Biochemist: The target is the bacterial biotinylated protein TB7.3.

Target sequence: MAEIRAETAANVFQVTTHEGDRVDEGDTLLILEAMKMEVPVLTEDPGRVISVDVDEGDVVQEGDLLAVVE

Starting minibinder: SSNKLRKLINILERNAQNIIEFRNEGAEEDDAEELERLLKFFRKQARIIRRRAERKAESDDDEEEVAELFEVLGRREILADLIEDAIVEIRRQ

The predicted pose of the binder on its target:
Amino acid sequence: MAEIRAETAANVFQVTTHEGDRVDEGDTLLILEAMKMEVPVLTEDPGRVISVDVDEGDVVQEGDLLAVVE
Amino acid sequence: SSNKLRKLINILERNAQNIIEFRNEGAEEDDAEELERLLKFFRKQARIIRRRAERKAESDDDEEEVAELFEVLGRREILADLIEDAIVEIRRQ
Repeated sequence: MAEIRAETAANVFQVTTHEGDRVDEGDTLLILEAMKMEVPVLTEDPGRVISVDVDEGDVVQEGDLLAVVE
Repeated sequence: SSNKLRKLINILERNAQNIIEFRNEGAEEDDAEELERLLKFFRKQARIIRRRAERKAESDDDEEEVAELFEVLGRREILADLIEDAIVEIRRQ
């Protein structure tokens, strides 16, 4: 089980996966926006998305849970 | 899969354009600290993409995917250099 957390303050720009999706190493789970840049958030390991814990338009802070992959 | 990698390439192109514009707008030291956190994050993610690219290249898998993964890596390196240059410029002021 891998918990994917925000590493800086950001807005959730786009959520690109859902609960149940299969993902491979390096697949994009969601896209954040910070400093006028689009920041893709990748899964480090292959697996299945257990949850996506944010919605598009949310504001997140460093440490906030974004998604879980198992 | 080719669509997903093409989307990443497009994102990286837009980011490179936006960081250049950001530098021209007179960024401050607090911005440099935030850019440093983003730079570390982008570099961590580049290692993930490199591992996938090298694994795929070794298995003699889909040549098109391998080429796109290395294009993503090259563009990530360019973006990282632009971000690093922005940080240095902000701190030189």

Structural biologist: All structures and effects here come from computation, not from experiment.

Biochemist: What happens with the binder edits I11R, E34A and K44Y?

Structural biologist: In silico, the result is about level with the starting design, which stays the parent sequence. R11 keeps isoleucine's packing on target E38 and P40, reaches I31 and forms a salt bridge with E38. A34 still touches target M35, while Y44 trades a salt bridge with target E7 for a hydrogen bond to E44. Gains and losses may cancel.

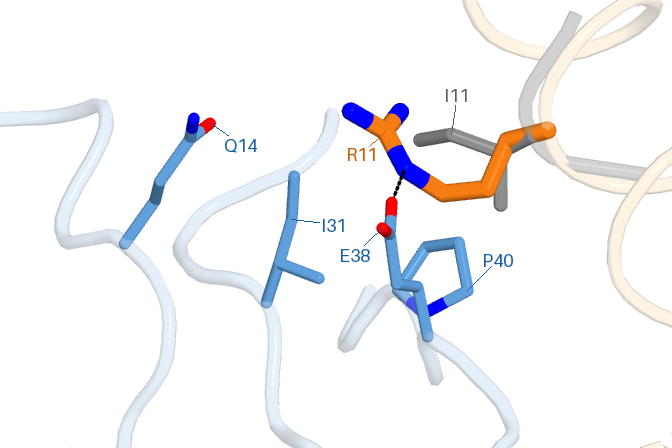
I11R beside target I31, E38 and P40, with the old side chain gray, the new one orange and target residues blue. The close-ups each come from a single predicted structure, whose polar contacts are dashed; the discussion ignores those that don't recur across predictions.

Biochemist: And D31P, L38F and R51Y?

Structural biologist: This step underperforms the parent sequence. P31 leaves target M35, and F38 shifts from target T8 and A34 toward M37 and V39, which binder F42 stops touching. Y51 loses arginine's salt bridge to target E25 and its hydrogen bond to the E44 backbone.

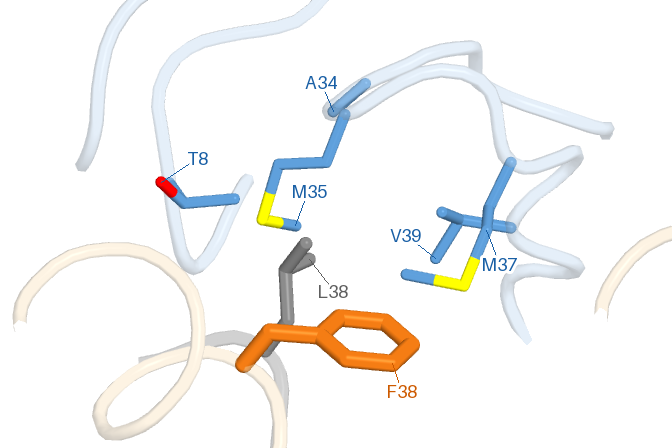
L38F among target T8, A34, M35, M37 and V39.

Biochemist: What about E34V with F41Y?

Structural biologist: Predicted performance is essentially unchanged, and neither edit is kept. V34 lies against target M35 as glutamate does, and Y41 covers target E7 and V39 like phenylalanine, so similar packing may explain the tie.

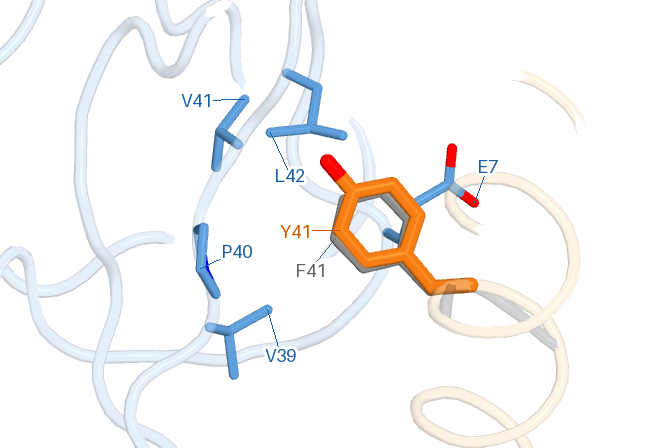
F41Y near target E7 and V39.

Biochemist: How do F22H and L38R fare?

Structural biologist: They underperform by a wide margin. H22 lets go of target M35, and R38 abandons target T8, A34 and M35 for M37 and V39. Stripping hydrophobic cover from M35 is a plausible cost, though the edits cannot be separated.

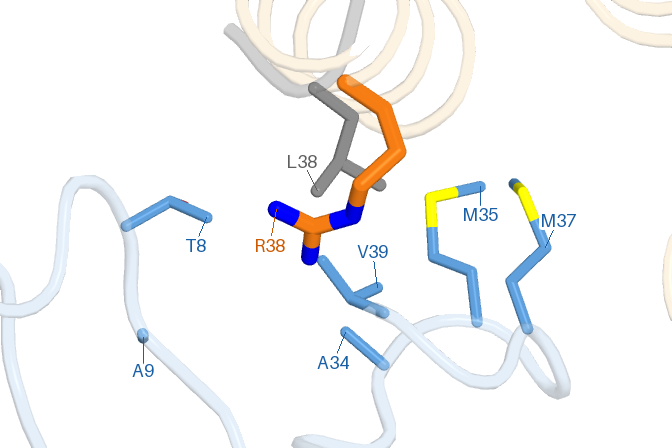
L38R with target T8, A34, M35, M37 and V39.

Biochemist: What do R37H, F41K and Q45H do?

Structural biologist: In silico, the trio underperforms. H37 settles against target T8, but K41 keeps only target V39 of phenylalanine's partners, with no salt bridge to E7. H45 stays on target L42 while losing glutamine's hydrogen bond to the P40 backbone.

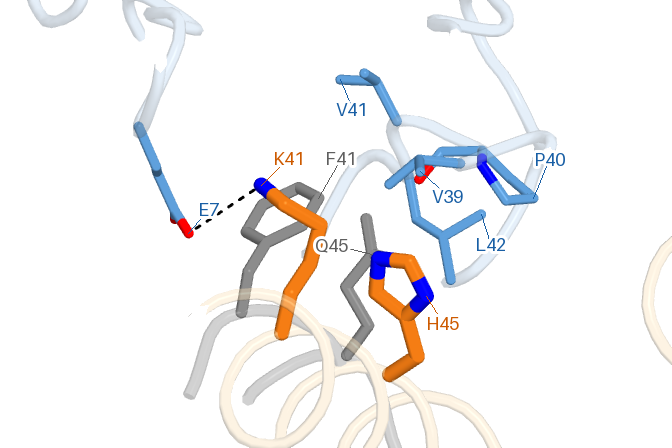
F41K and Q45H near target E7, V39, P40 and L42.

Biochemist: And I48K with K56R?

Structural biologist: That pair underperforms, even though K48 gains a salt bridge to target E44 and R56 gains one to target E25. Binder Q45 and I49 both come off target L42, suggesting that added charge pairs do not repay the lost packing.

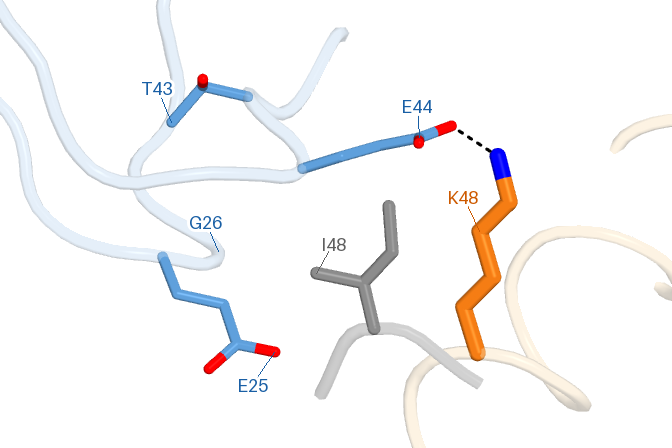
I48K beside target E25 and E44.

Biochemist: What comes of I11D, D31Y and F41Y?

Structural biologist: The design underperforms heavily. Y31 keeps target M35, and Y41 adds hydrogen bonds to the target backbone from P40 to L42. But D11 gives up packing on target E38 and P40 and puts a negative charge beside E38. That repulsion is a likely cause, since F41Y is tolerated alongside E34V.

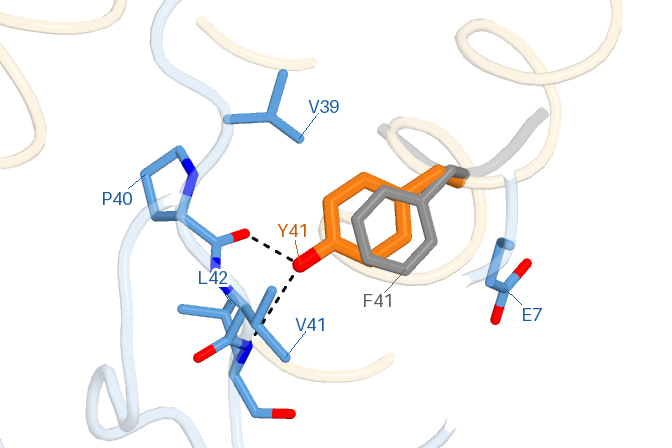
F41Y alongside target P40, V41 and L42.

Biochemist: How about E25D, D31F and R52K?

Structural biologist: Against the parent sequence, they underperform. F31 still meets target M35, but the shorter D25 loses the salt bridge to target K36. K52 holds target E25 yet loses the bridge to D27. Both edits preserve charge, so reach may matter here.

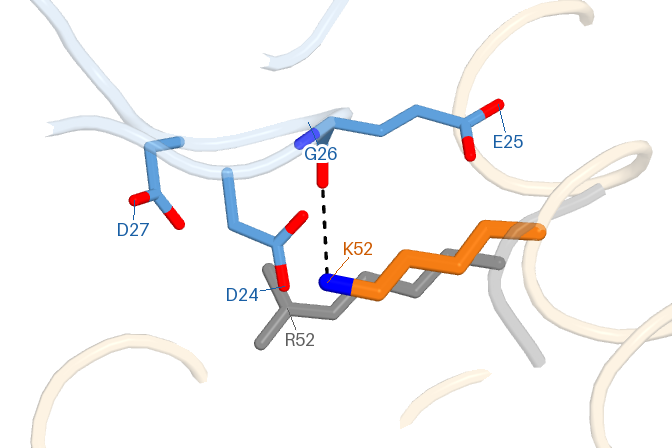
R52K near target E25 and D27.

Biochemist: What about E25S, Q45R and I83A?

Structural biologist: This step underperforms by a large margin. R45 keeps glutamine's contacts and adds a salt bridge to target E7. However, the small S25 and A83 no longer reach target K36 and M37, respectively, which may outweigh that gain.

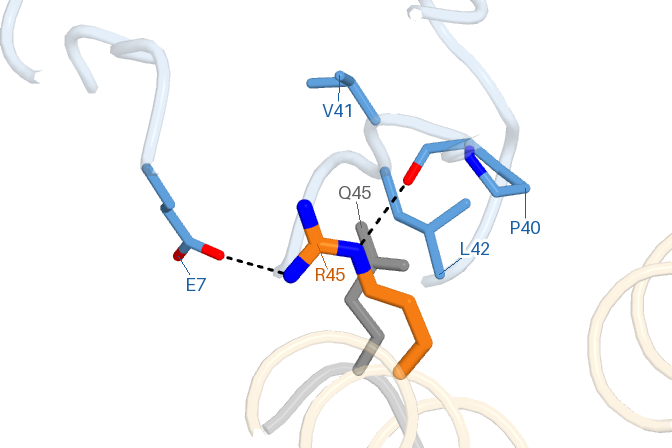
Q45R with target E7, P40 and L42.

Biochemist: And I11L with R14F?

Structural biologist: Together they underperform in silico. L11 preserves isoleucine's packing and adds target I31. F14 rests against target E38 but cannot replace arginine's salt bridge, which seems the likelier cost.

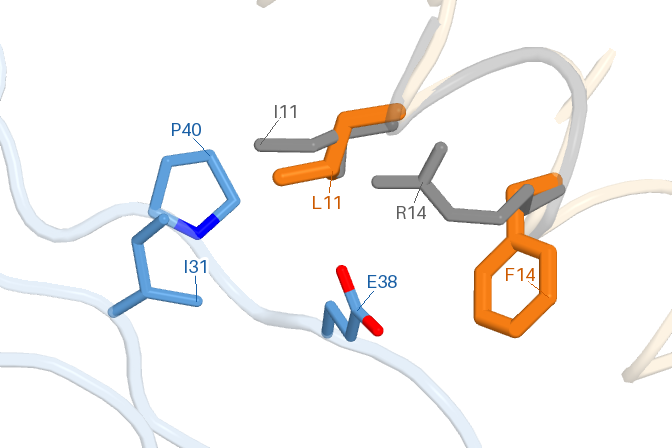
I11L and R14F beside target I31, E38 and P40.

Biochemist: What follows from E34Q, L35I and I49V?

Structural biologist: The variant underperforms. Q34 and I35 both stay on target M35, and Q34 adds a hydrogen bond to the target A9 backbone. The smaller V49 only grazes target L42, again hinting that packing there matters.

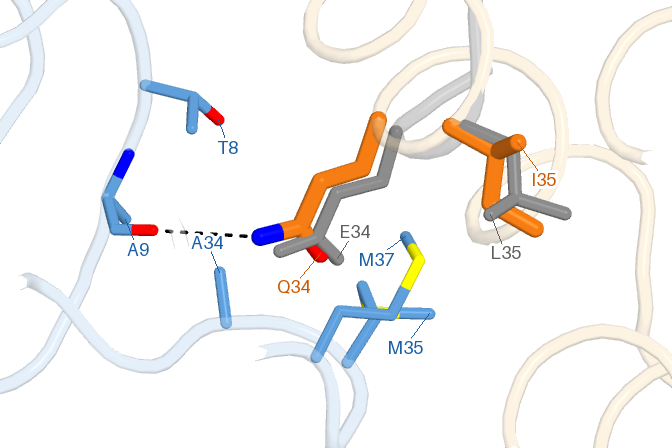
E34Q and L35I near target A9 and M35.

Biochemist: How do E25Y, L38R and F42W compare?

Structural biologist: They underperform severely. Y25 loses the salt bridge to target K36. R38 hydrogen-bonds to target T8 but leaves A34 and M35, while W42 moves from target M37 and V39 to P40. Binder I83 also loses target M37, so poorer packing around both methionines probably contributes.

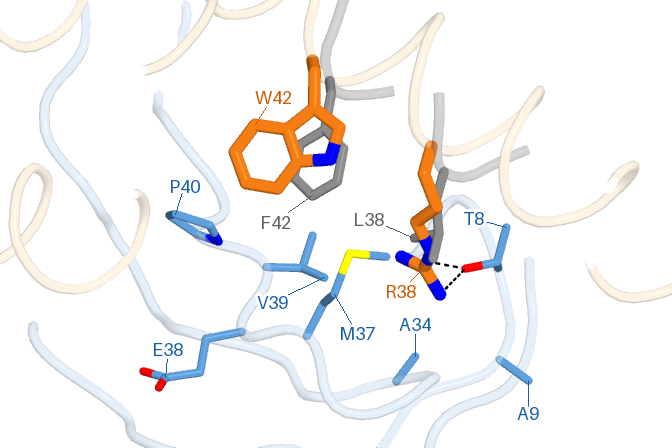
L38R and F42W among target T8, M37, V39 and P40.

Biochemist: What about F41H, Q45D and R51K?

Structural biologist: This combination outperforms in silico and becomes the parent sequence. H41 keeps phenylalanine's contact with target V39, adds V41, and hydrogen-bonds to E7 and the P40 backbone. D45 stays on target L42 but gives up its own bond to P40. K51 retains only packing on target E25, losing that salt bridge and the bond to the E44 backbone. A ring that both packs and hydrogen-bonds may suit this exposed strand, but no variant isolates the histidine.

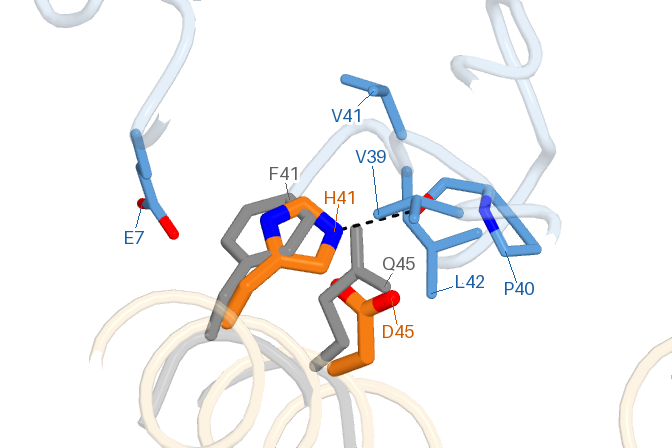
F41H and Q45D with target E7, V39, P40, V41 and L42.

Biochemist: And N15K with H41L?

Structural biologist: They greatly underperform the new parent sequence. K15 keeps asparagine's contacts with target M37 and E38. L41 cannot make histidine's hydrogen bonds and hardly reaches target E7 or V39, while binder L38 slips off target A34 and M35. This fits a role for H41 without proving it.

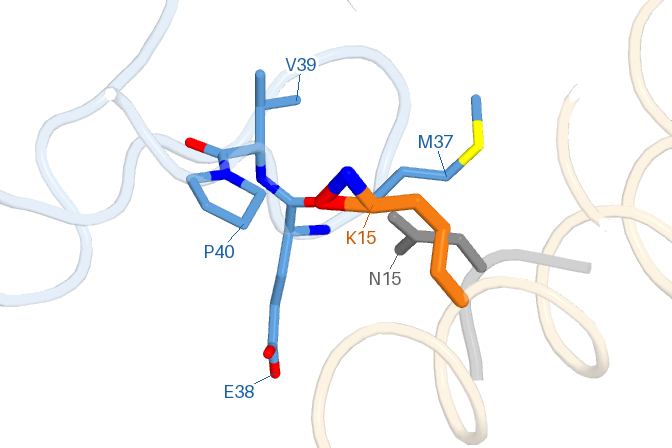
N15K beside target M37 and E38.

Biochemist: What do N15D, F22N and I48K give?

Structural biologist: A design that underperforms. D15 preserves the hydrogen bond to the target E38 backbone, and K48 stays on target E44 while bonding to the L42 backbone. N22 loses phenylalanine's packing on target M35, as H22 does, which may be the cost.

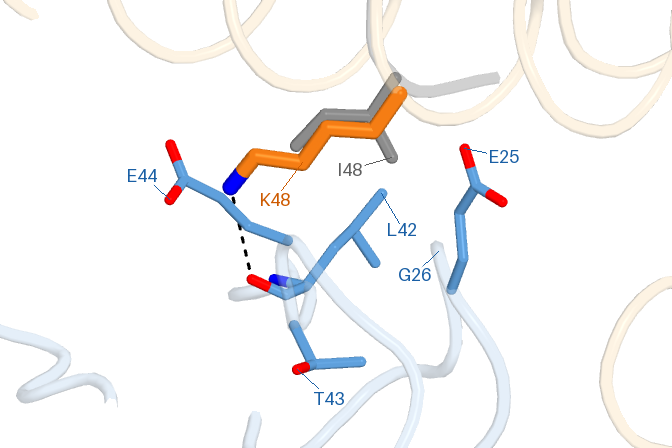
I48K near target L42 and E44.

Biochemist: How about E58A with R76Y?

Structural biologist: In silico the pair outperforms by a wide margin, and both edits join the parent sequence. Position 58 has no stable target contact before or after. Y76 only brushes target P40 and L42, where arginine makes no lasting contact. The contacts do not explain so large a gain.

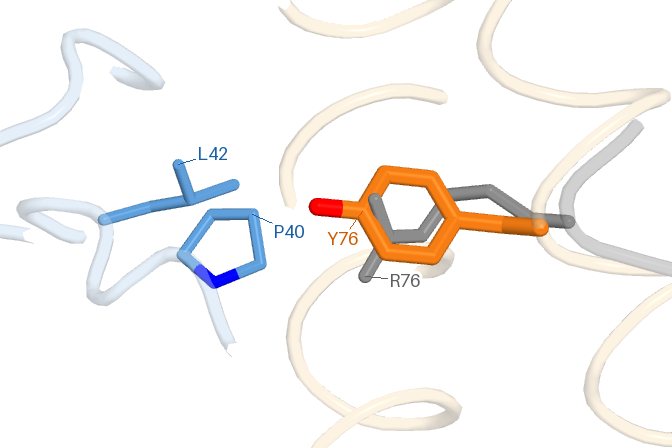
R76Y near target P40 and L42.

Biochemist: What happens with K7R and K51E?

Structural biologist: The result is roughly a tie, so the parent sequence stands. R7 hydrogen-bonds to target Q14 just as lysine does. K51, which in this parent does form a salt bridge with target E25, gives way to a like charge. A new bridge from binder R47 to target E44 may compensate.

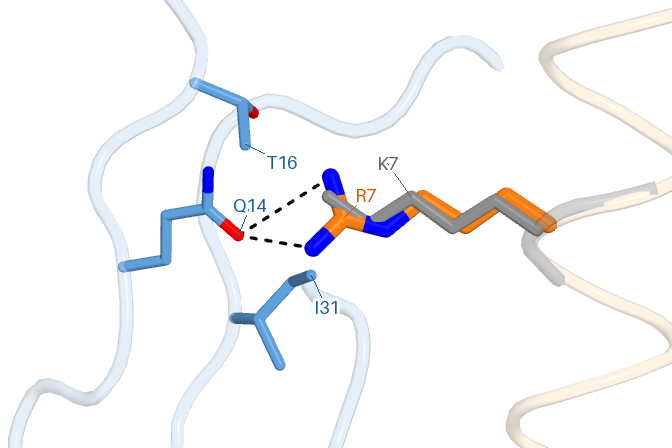
K7R with target Q14, T16 and I31.

Biochemist: And R14F with Y76R?

Structural biologist: These underperform sharply. F14 again replaces the salt bridge to target E38 with packing alone, and R76 skims target L42 without tyrosine's light touch on P40. Earlier steps suggest that both edits could contribute.

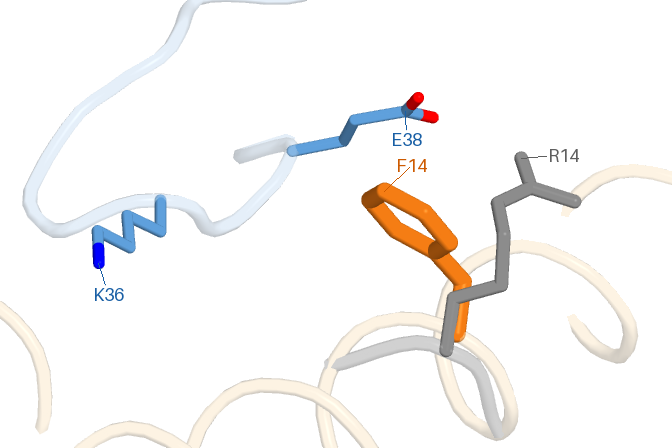
R14F beside target K36 and E38.

Biochemist: What about L8P, L35D and K51R?

Structural biologist: This step underperforms in silico. R51 regains the hydrogen bond to the target E44 backbone, but P8 leaves target P40 and may disturb the first helix. D35 scarcely meets target M35, which binder F22 also loses, consistent with charge being unwelcome at position 35.

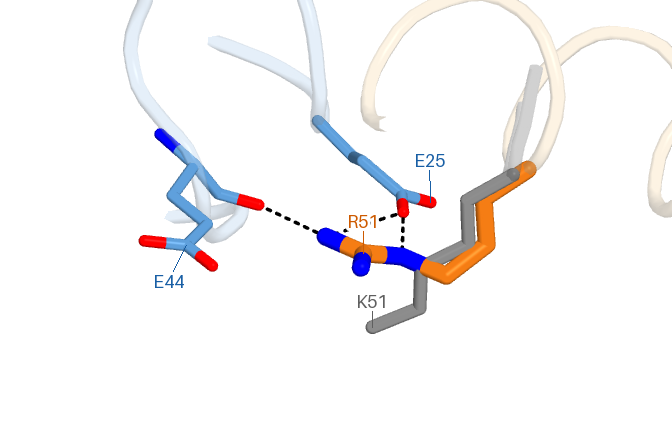
K51R near target E25 and E44.

Biochemist: Which design is best overall?

Structural biologist: The one carrying F41H, Q45D, R51K, E58A and R76Y, which far outperforms the start in silico and has a confidently predicted interface.

Its sequence: SSNKLRKLINILERNAQNIIEFRNEGAEEDDAEELERLLKHFRKDARIIRKRAERKAASDDDEEEVAELFEVLGRYEILADLIEDAIVEIRRQ

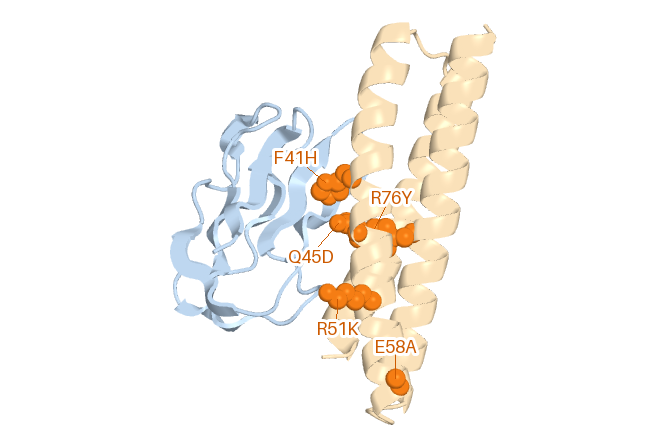
The whole final complex, with the target pale blue, the binder pale orange and side chains that differ from the start as orange spheres.

Biochemist: So what does this target want from a binder?

Structural biologist: The predictions favor hydrophobic cover along the target stretch from M35 to L42: binder F22, L35 and L38 around M35, F42 and I83 on M37, L8 and I11 on P40, and I48 and I49 on L42. Hydrogen bonds to the target backbone come from binder N15, N18 and H41, whose polar ring also packs. Around these, the favored design pairs long, charged side chains with opposite charges: binder R14 with target E38, binder E25 with target K36, and binder R52 with target D27. Binder Y76 with A58 is favored too, for unclear reasons.

Since the edits come in groups, individual lessons are inferences. Still, the predictions argue against aspartate at binder position 11 or 35, arginine at 38, polar replacements at 22, smaller side chains at 49 and 83, and trading established packing for extra salt bridges.